Interviewer: The target is the DMAP1-binding domain of human N-acetylglucosamine-1-phosphotransferase subunit gamma.

Target sequence: VYPTLPEALQRQWDQVEQDLADELITPQGHEKLLRTLFEDAGYLKTPEENEPTQLEGGPDSLGFETLENCRKAHKELSKEIKRLKGLLTQHGIPYTRPTETSNL

Starting minibinder: SREYAKMMTLNTIRELRELLKQIMKIISSKRKIRIARRSMITLTRVYNLVEKDKMSLQEAVMDIKRILRLAIRLLQ

This is the structural model for those sequences.
């Protein structure tokens, strides 16, 4: 008797479990990723996410209370991304440039 | 606008994925490379969910922030 789960799905499941164990994702993220994984593979029905819901005024698709809060969050992301880019430049430029300030 | 915010979120995901690819070229730890690769896979899934309006922008931003902090730690 063959196992009911495809081998590729089993590998992806194992990876998500490992991500949780490595603390790459929260328990909420873990649950969401597993749900998405099994929905994509056809083992779960998509919840009423695609149910024809009339457009309701409000932030449901946005999730933020206001566009201003959303803008602030993205501004903070941009700052952290710039920081990450700076770190990459340091690491991507070989550590070999002790400039004329050689006491570093 | 909400469409602008969605576009910003999608662009941020793409940018972070590219940065993770660069991180993988720098780090040598097999464990860190595995974590970076998995983070890229997660970002791709978040991207698809946001694009299809299956994940709110707030949820996506929280995942992005988590992965971004992780990416910084991979370089430390």
């Amino acid at each position: 008797v063959y196992p009911t789960l495809p081998e590729a799905l089993q590998r992806q499941w194992d990876q998500v479990e490992q991500d949780l164990a490595d603390e790459l994702i929260t328990p909420q993220g873990h649950e969401k990723l597993l749900r998405t994984l099994f929905e994509d593979a056809g083992y779960l029905k998509t919840p009423e996410e695609n149910e024809p819901t009339q457009l309701e005024g409000g932030p449901d698709s946005l999730g933020f209370e206001t566009l201003e809060n959303c803008r602030k969050a993205h501004k903070e992301l941009s700052k952290e991304i710039k920081r990450l880019k700076g770190l990459l430049t340091q690491h991507g430029i070989p550590y070999t440039r002790p400039t004329e300030t050689s006491n570093l | 606008s909400r469409e602008y915010a969605k576009m910003m979120t999608l662009n941020t995901i793409r940018e972070l994925r590219e940065l993770l690819k660069q991180i993988m070229k720098i780090i040598s730890s097999k464990r860190k490379i595995r974590i970076a690769r998995r983070s890229m896979i997660t970002l791709t899934r978040v991207y698809n969910l946001v694009e299809k309006d299956k994940m709110s922008l707030q949820e996506a931003v929280m995942d992005i922030k988590r992965i971004l902090r992780l990416a910084i730690r991979l370089l430390q």

Every structure and outcome here is computed, with no binder made or measured.

Take the binder mutations S to Y at position 1, E to M at 15, K to Y at 65 and L to K at 68: good idea or bad idea?

Designer: Bad idea; predicted binding drops sharply, and no reliable complex emerges. Binder L68 originally lies against target E80, I81 and L84, while binder E15 pairs with target K85. Putting charge into that largely greasy patch and removing the salt bridge may both hurt.

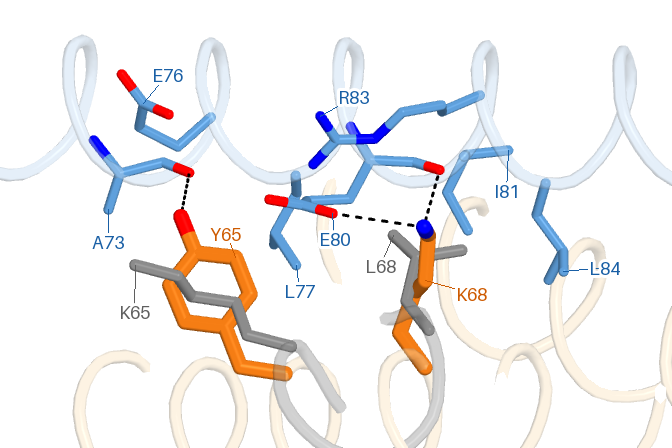
L to K at 68 and K to Y at 65 near target L77, I81 and L84, with old side chains gray, new ones orange and target residues blue. Only one of the repeated predictions is pictured each time, with dashes for its possible hydrogen bonds; the text counts only contacts that most of the models share.

Interviewer: Is T to I at position 42, with I to K at 72, an upgrade?

Designer: No, more of a predicted sidegrade, so the baseline stays. Binder I42 settles against target D19 and L24, but position 72 trades hydrophobic contact with target L84 and L87 for a salt bridge to E80, close to positively charged R83. These effects may cancel.

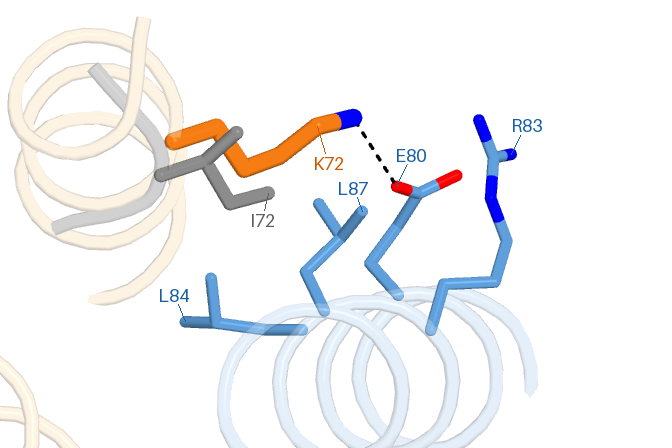
I to K at 72, with target E80, R83, L84 and L87.

Interviewer: Is D to E at position 63, with I to K at 72, better, worse or the same as the baseline?

Designer: Worse, by prediction. The binder shifts, its E63 meeting target Q12 and its K72 pairing with target E80. Its first helix loses the salt bridge to target K85 and some hydrophobic packing, which may explain the decline.

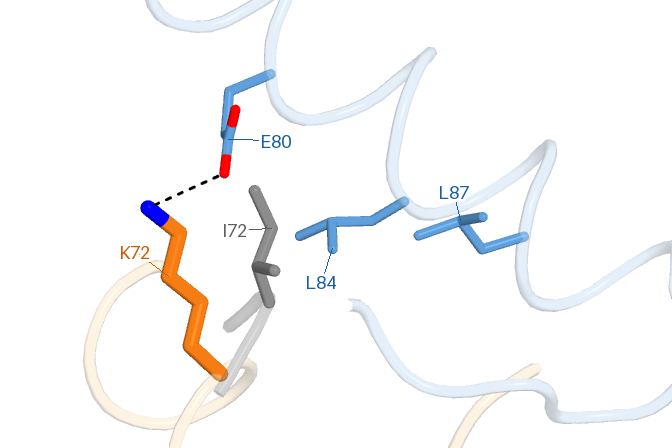
I to K at 72, with target E80, L84 and L87.

Interviewer: For K to R at position 52 and D to E at 63, which way does binding move?

Designer: Upward: predicted binding improves, and this variant becomes the baseline. Neither original residue has a steady partner. Now binder R52 forms a salt bridge with target D40, and binder E63 hydrogen-bonds to target T26 and the backbone of T26 and G29. Both keep their charge, so extra reach probably helps.

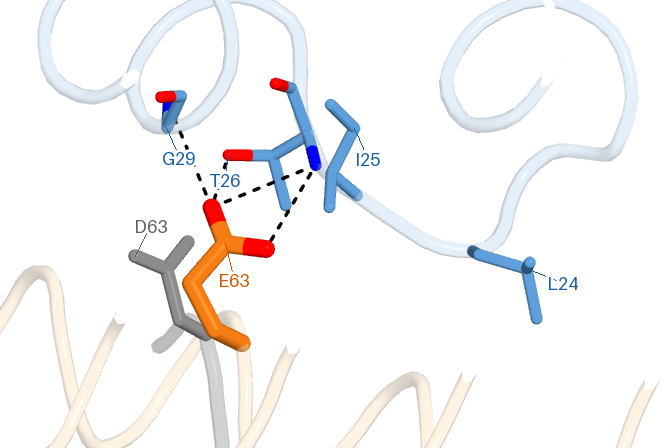
D to E at 63, with target I25, T26 and G29.

Interviewer: Do A to L at position 5, T to I at 9, R to K at 45 and V to A at 61 cost us anything?

Designer: No, they gain predicted binding, and all four carry forward. Binder L5 rests against target L67 and R71, where alanine only grazes the surface. Position 9 swaps a hydrogen bond to target H74 for packing, position 45 still meets target L33, and position 61 loosens its contact with target L77. Fuller hydrophobic coverage by the first helix may help, though no mutation is isolated.

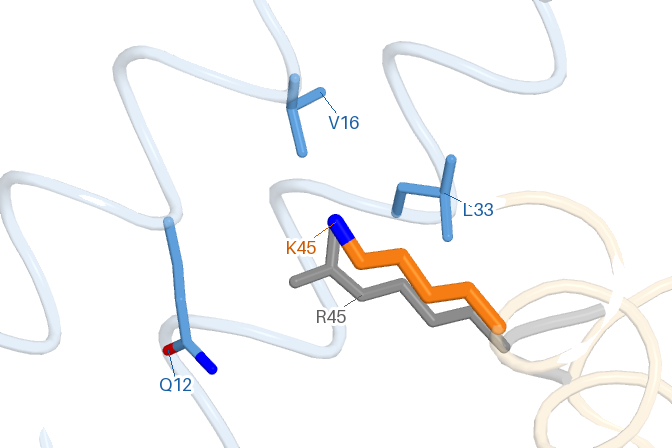
R to K at 45, with target Q12, V16 and L33.

Interviewer: S to L at position 1, L to A at 5 and L to K at 49: good idea or bad?

Designer: Bad idea; modelled binding falls steeply, with no dependable placement of the binder. The variant removes one leucine touching target L67 and R71 and another touching target K32, L33 and T36. A lysine beside target K32 might also be repelled.

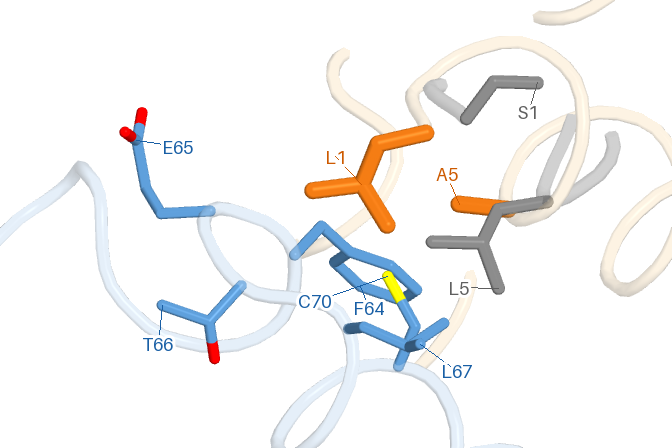
S to L at 1 and L to A at 5 near target L67 and C70, with the old binder overlaid on the new pose.

Interviewer: Is E to W at position 15, L to E at 49 and K to H at 54 an upgrade?

Designer: No, a large predicted downgrade, again without a trustworthy complex. In the baseline, binder E15 and K54 form salt bridges with target K85 and E39. Giving up both, along with the leucine's packing, plausibly weakens several anchors at once.

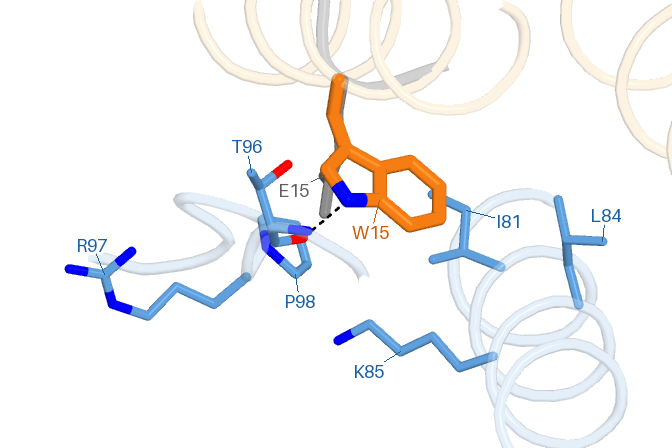
E to W at 15 near target I81, K85 and R97, with the old binder overlaid on the new pose.

Interviewer: Is I to V at position 26, T to I at 42 and I to K at 72 better, worse or the same?

Designer: Better in the predictions, making it the baseline. Position 26 moves from target H91 to I93. Position 42 exchanges a hydrogen bond to target D19 for packing against D19, L24 and I25, a mostly nonpolar spot that should suit isoleucine. Binder K72 retains target L87. The last two mutations are neutral together on an earlier baseline, so the valine or the intervening changes may matter.

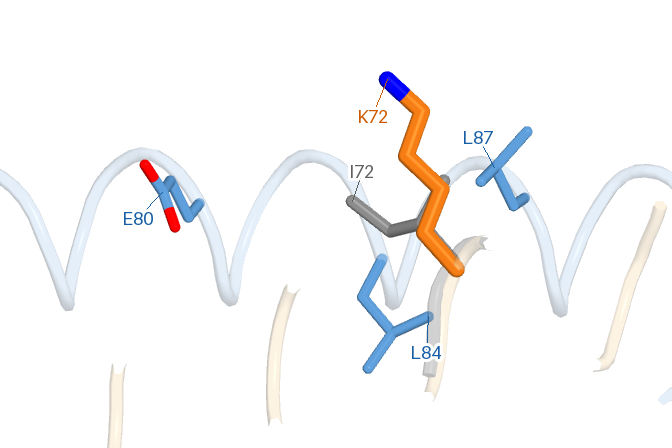
I to K at 72, beside target E80, L84 and L87.

Interviewer: Which direction for E to D at position 15, R to H at 34, L to T at 49 and Q to M at 58?

Designer: Downward: predicted binding deteriorates. Binder D15 keeps the bridge to target K85 but loses I81, and binder T49 only brushes target L33 and T36. Position 58 moves from target T66 to A73 while keeping C70, and position 34 has no steady partner. The shorter side chains at 15 and 49 are plausible causes.

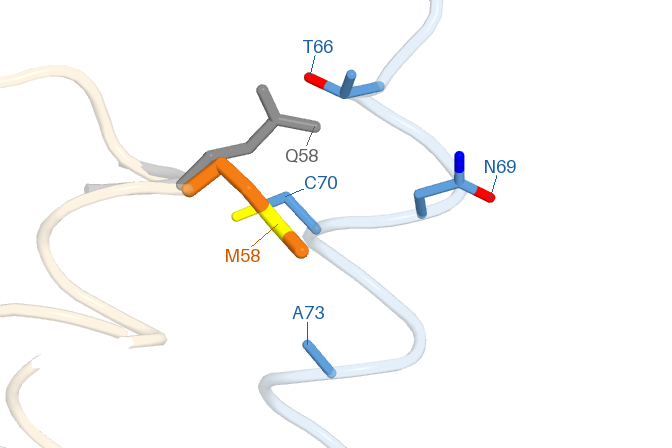
Q to M at 58, with target T66, C70 and A73.

Interviewer: Do L to F at position 16 and M to N at 62 cost anything?

Designer: No cost; predicted binding holds, and the baseline stays. Binder F16 reaches target I81 and L84 more fully than leucine, but other first-helix contacts disappear, perhaps offsetting that. Position 62 only skims target T26 afterward.

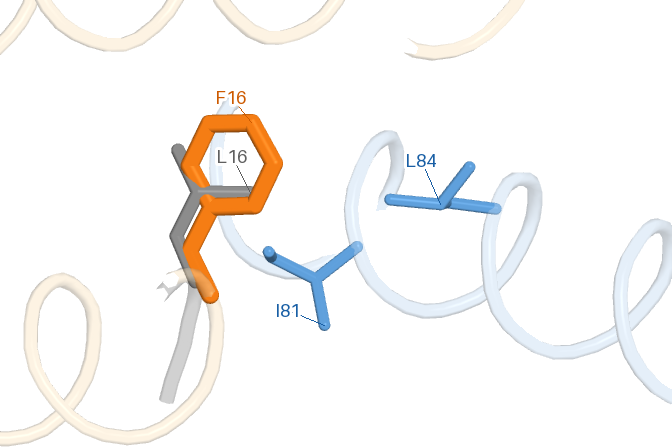
L to F at 16, with target I81 and L84.

Interviewer: R to W at position 66 and L to W at 68: good idea or bad?

Designer: Bad idea; computed binding drops a long way. Binder W66 keeps arginine's contacts along target E23 to T26. Binder W68 adds a hydrogen bond to the backbone of target E80 but loses L77, and distant first-helix contacts rearrange. The bulky rings may disturb how the helices sit.

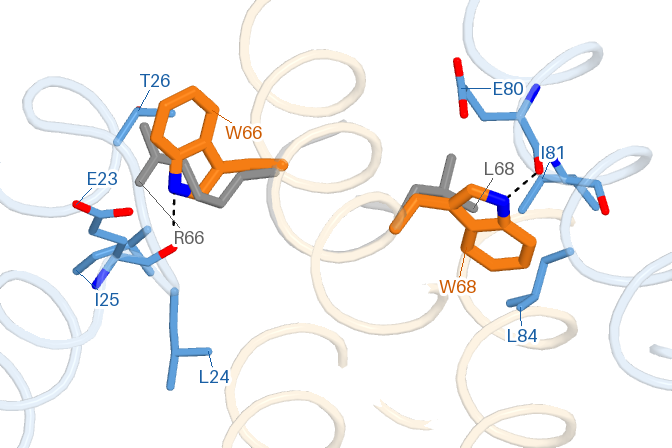
R to W at 66 and L to W at 68, with target L24, T26, E80 and L84.

Interviewer: Is E to K at position 51, with L to I at 70, an upgrade?

Designer: Yes, a slight predicted upgrade, and both are kept. Position 70 touches target L24 either way, and position 51 has no steady partner, so the contacts don't explain the gain.

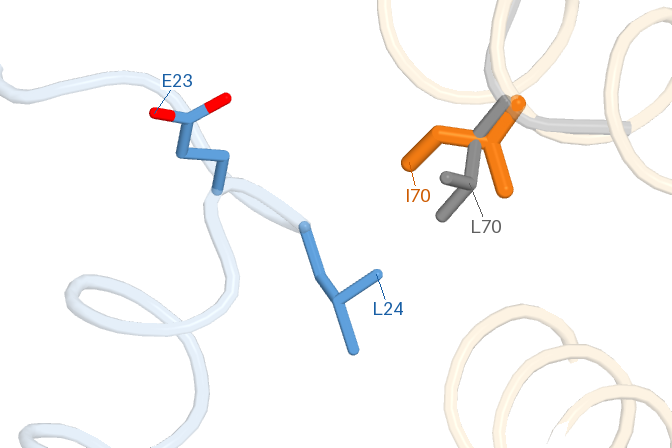
L to I at 70, with target E23 and L24.

Interviewer: Is S to V at position 39, with I to M at 70, better, worse or the same?

Designer: The same, as modelled, so neither is kept. Binder M70 covers target L24 as isoleucine does, and position 39 still hardly reaches it. That target leucine seems to accept several nonpolar partners.

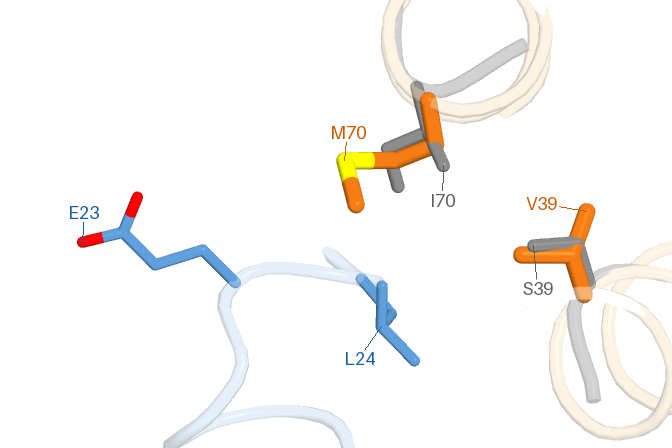
I to M at 70 and S to V at 39, with target E23 and L24.

Interviewer: For K to R at position 54, which way does binding go?

Designer: No directional change is predicted, and lysine stays. Arginine keeps the salt bridge to target E39 and adds others to D40 and E49, but packing on target L77 thins elsewhere. Extra salt bridges may bring little when water competes for the charges.

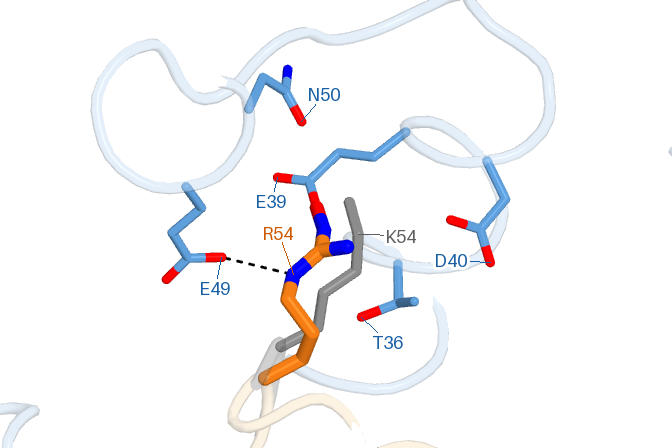
K to R at 54, with target E39, D40 and E49.

Interviewer: Do L to A at position 5 and Q to R at 22 cost us anything?

Designer: Yes, much predicted binding is lost. Binder R22 keeps target L88 and adds hydrogen bonds to the backbone of I93 and P94. However, position 5 loses target L67 and R71, and binder I9 and T12 lose contacts with target H74. Shrinking the leucine probably loosens that end of the helix.

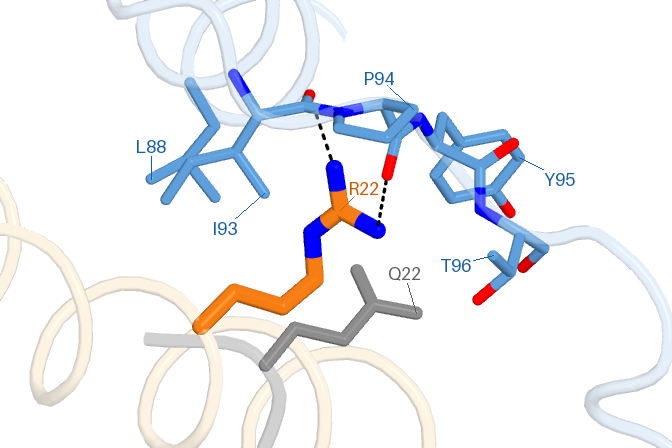
Q to R at 22, with target L88, I93, P94 and Y95.

Interviewer: S to E at position 29: good idea or bad?

Designer: Good idea; predicted affinity rises slightly, and this becomes the baseline. Neither residue in this binder loop steadily touches the target. Elsewhere, contacts with target I81 and Y95 appear while others fade, so there is no direct explanation.

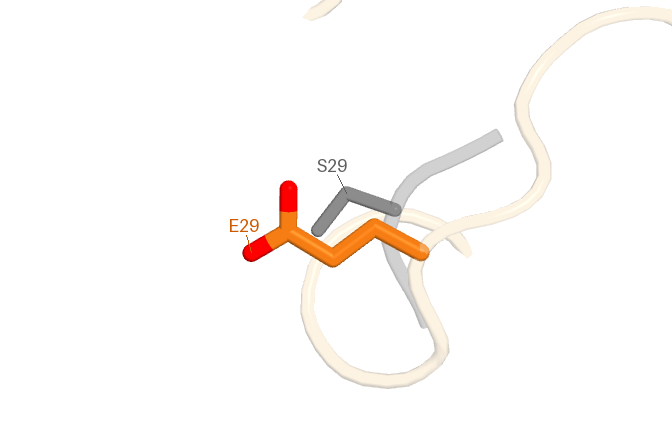
S to E at 29, with no target residue close enough to draw.

Interviewer: Is I to H at position 9, R to T at 38, S to H at 56 and A to L at 61 an upgrade?

Designer: No, a large predicted downgrade. The histidines add hydrogen bonds to target H74 and the backbone of P52, but position 38 loses its salt bridge to target D19. Position 61 leaves target L77 for C70, A73 and H74. The lost charge pair and added bulk may outweigh the new bonds.

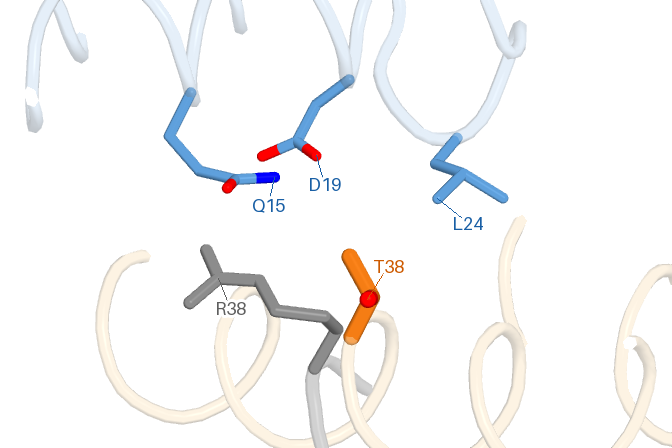
R to T at 38, with target Q15, D19 and L24.

Interviewer: Which design is best overall?

Designer: The baseline that gains S to E at position 29. It is predicted to bind far better than the start, with a confidently modelled interface.

Its sequence: SREYLKMMILNTIRELRELLKQIMKVISEKRKIRIARRSMIILTKVYNLVKRDKMSLQEAAMEIKRILRIAKRLLQ

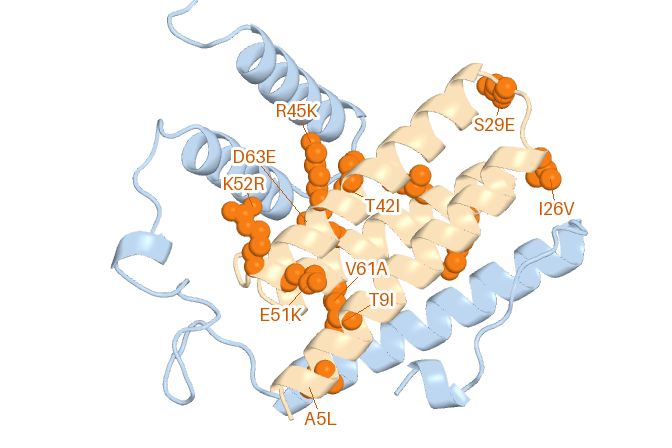
The whole final complex, with the target pale blue, the binder pale orange and side chains that differ from the start as orange spheres.

Interviewer: What does this target want from a binder?

Designer: The predictions favor nonpolar side chains along the target helix from L67 to L88: leucine at binder positions 5, 19, 68 and 75, and isoleucine at 9, 23 and 64. They also favor binder I42 and a medium-sized nonpolar residue at 70 against target L24, and binder L49 against target L33 and T36.

Around that packing, they favor matched polar partners. Binder E15 pairs with target K85, binder R38 with target D19, and binder R52 and K54 with target D40 and E39, while binder E63 hydrogen-bonds to target T26 and G29.

They disfavor alanine at binder position 5, polar or charged residues at 49, lysine or tryptophan at 68, and replacing binder E15 or R38. Those mutations all arrive alongside others, so each warning remains an inference.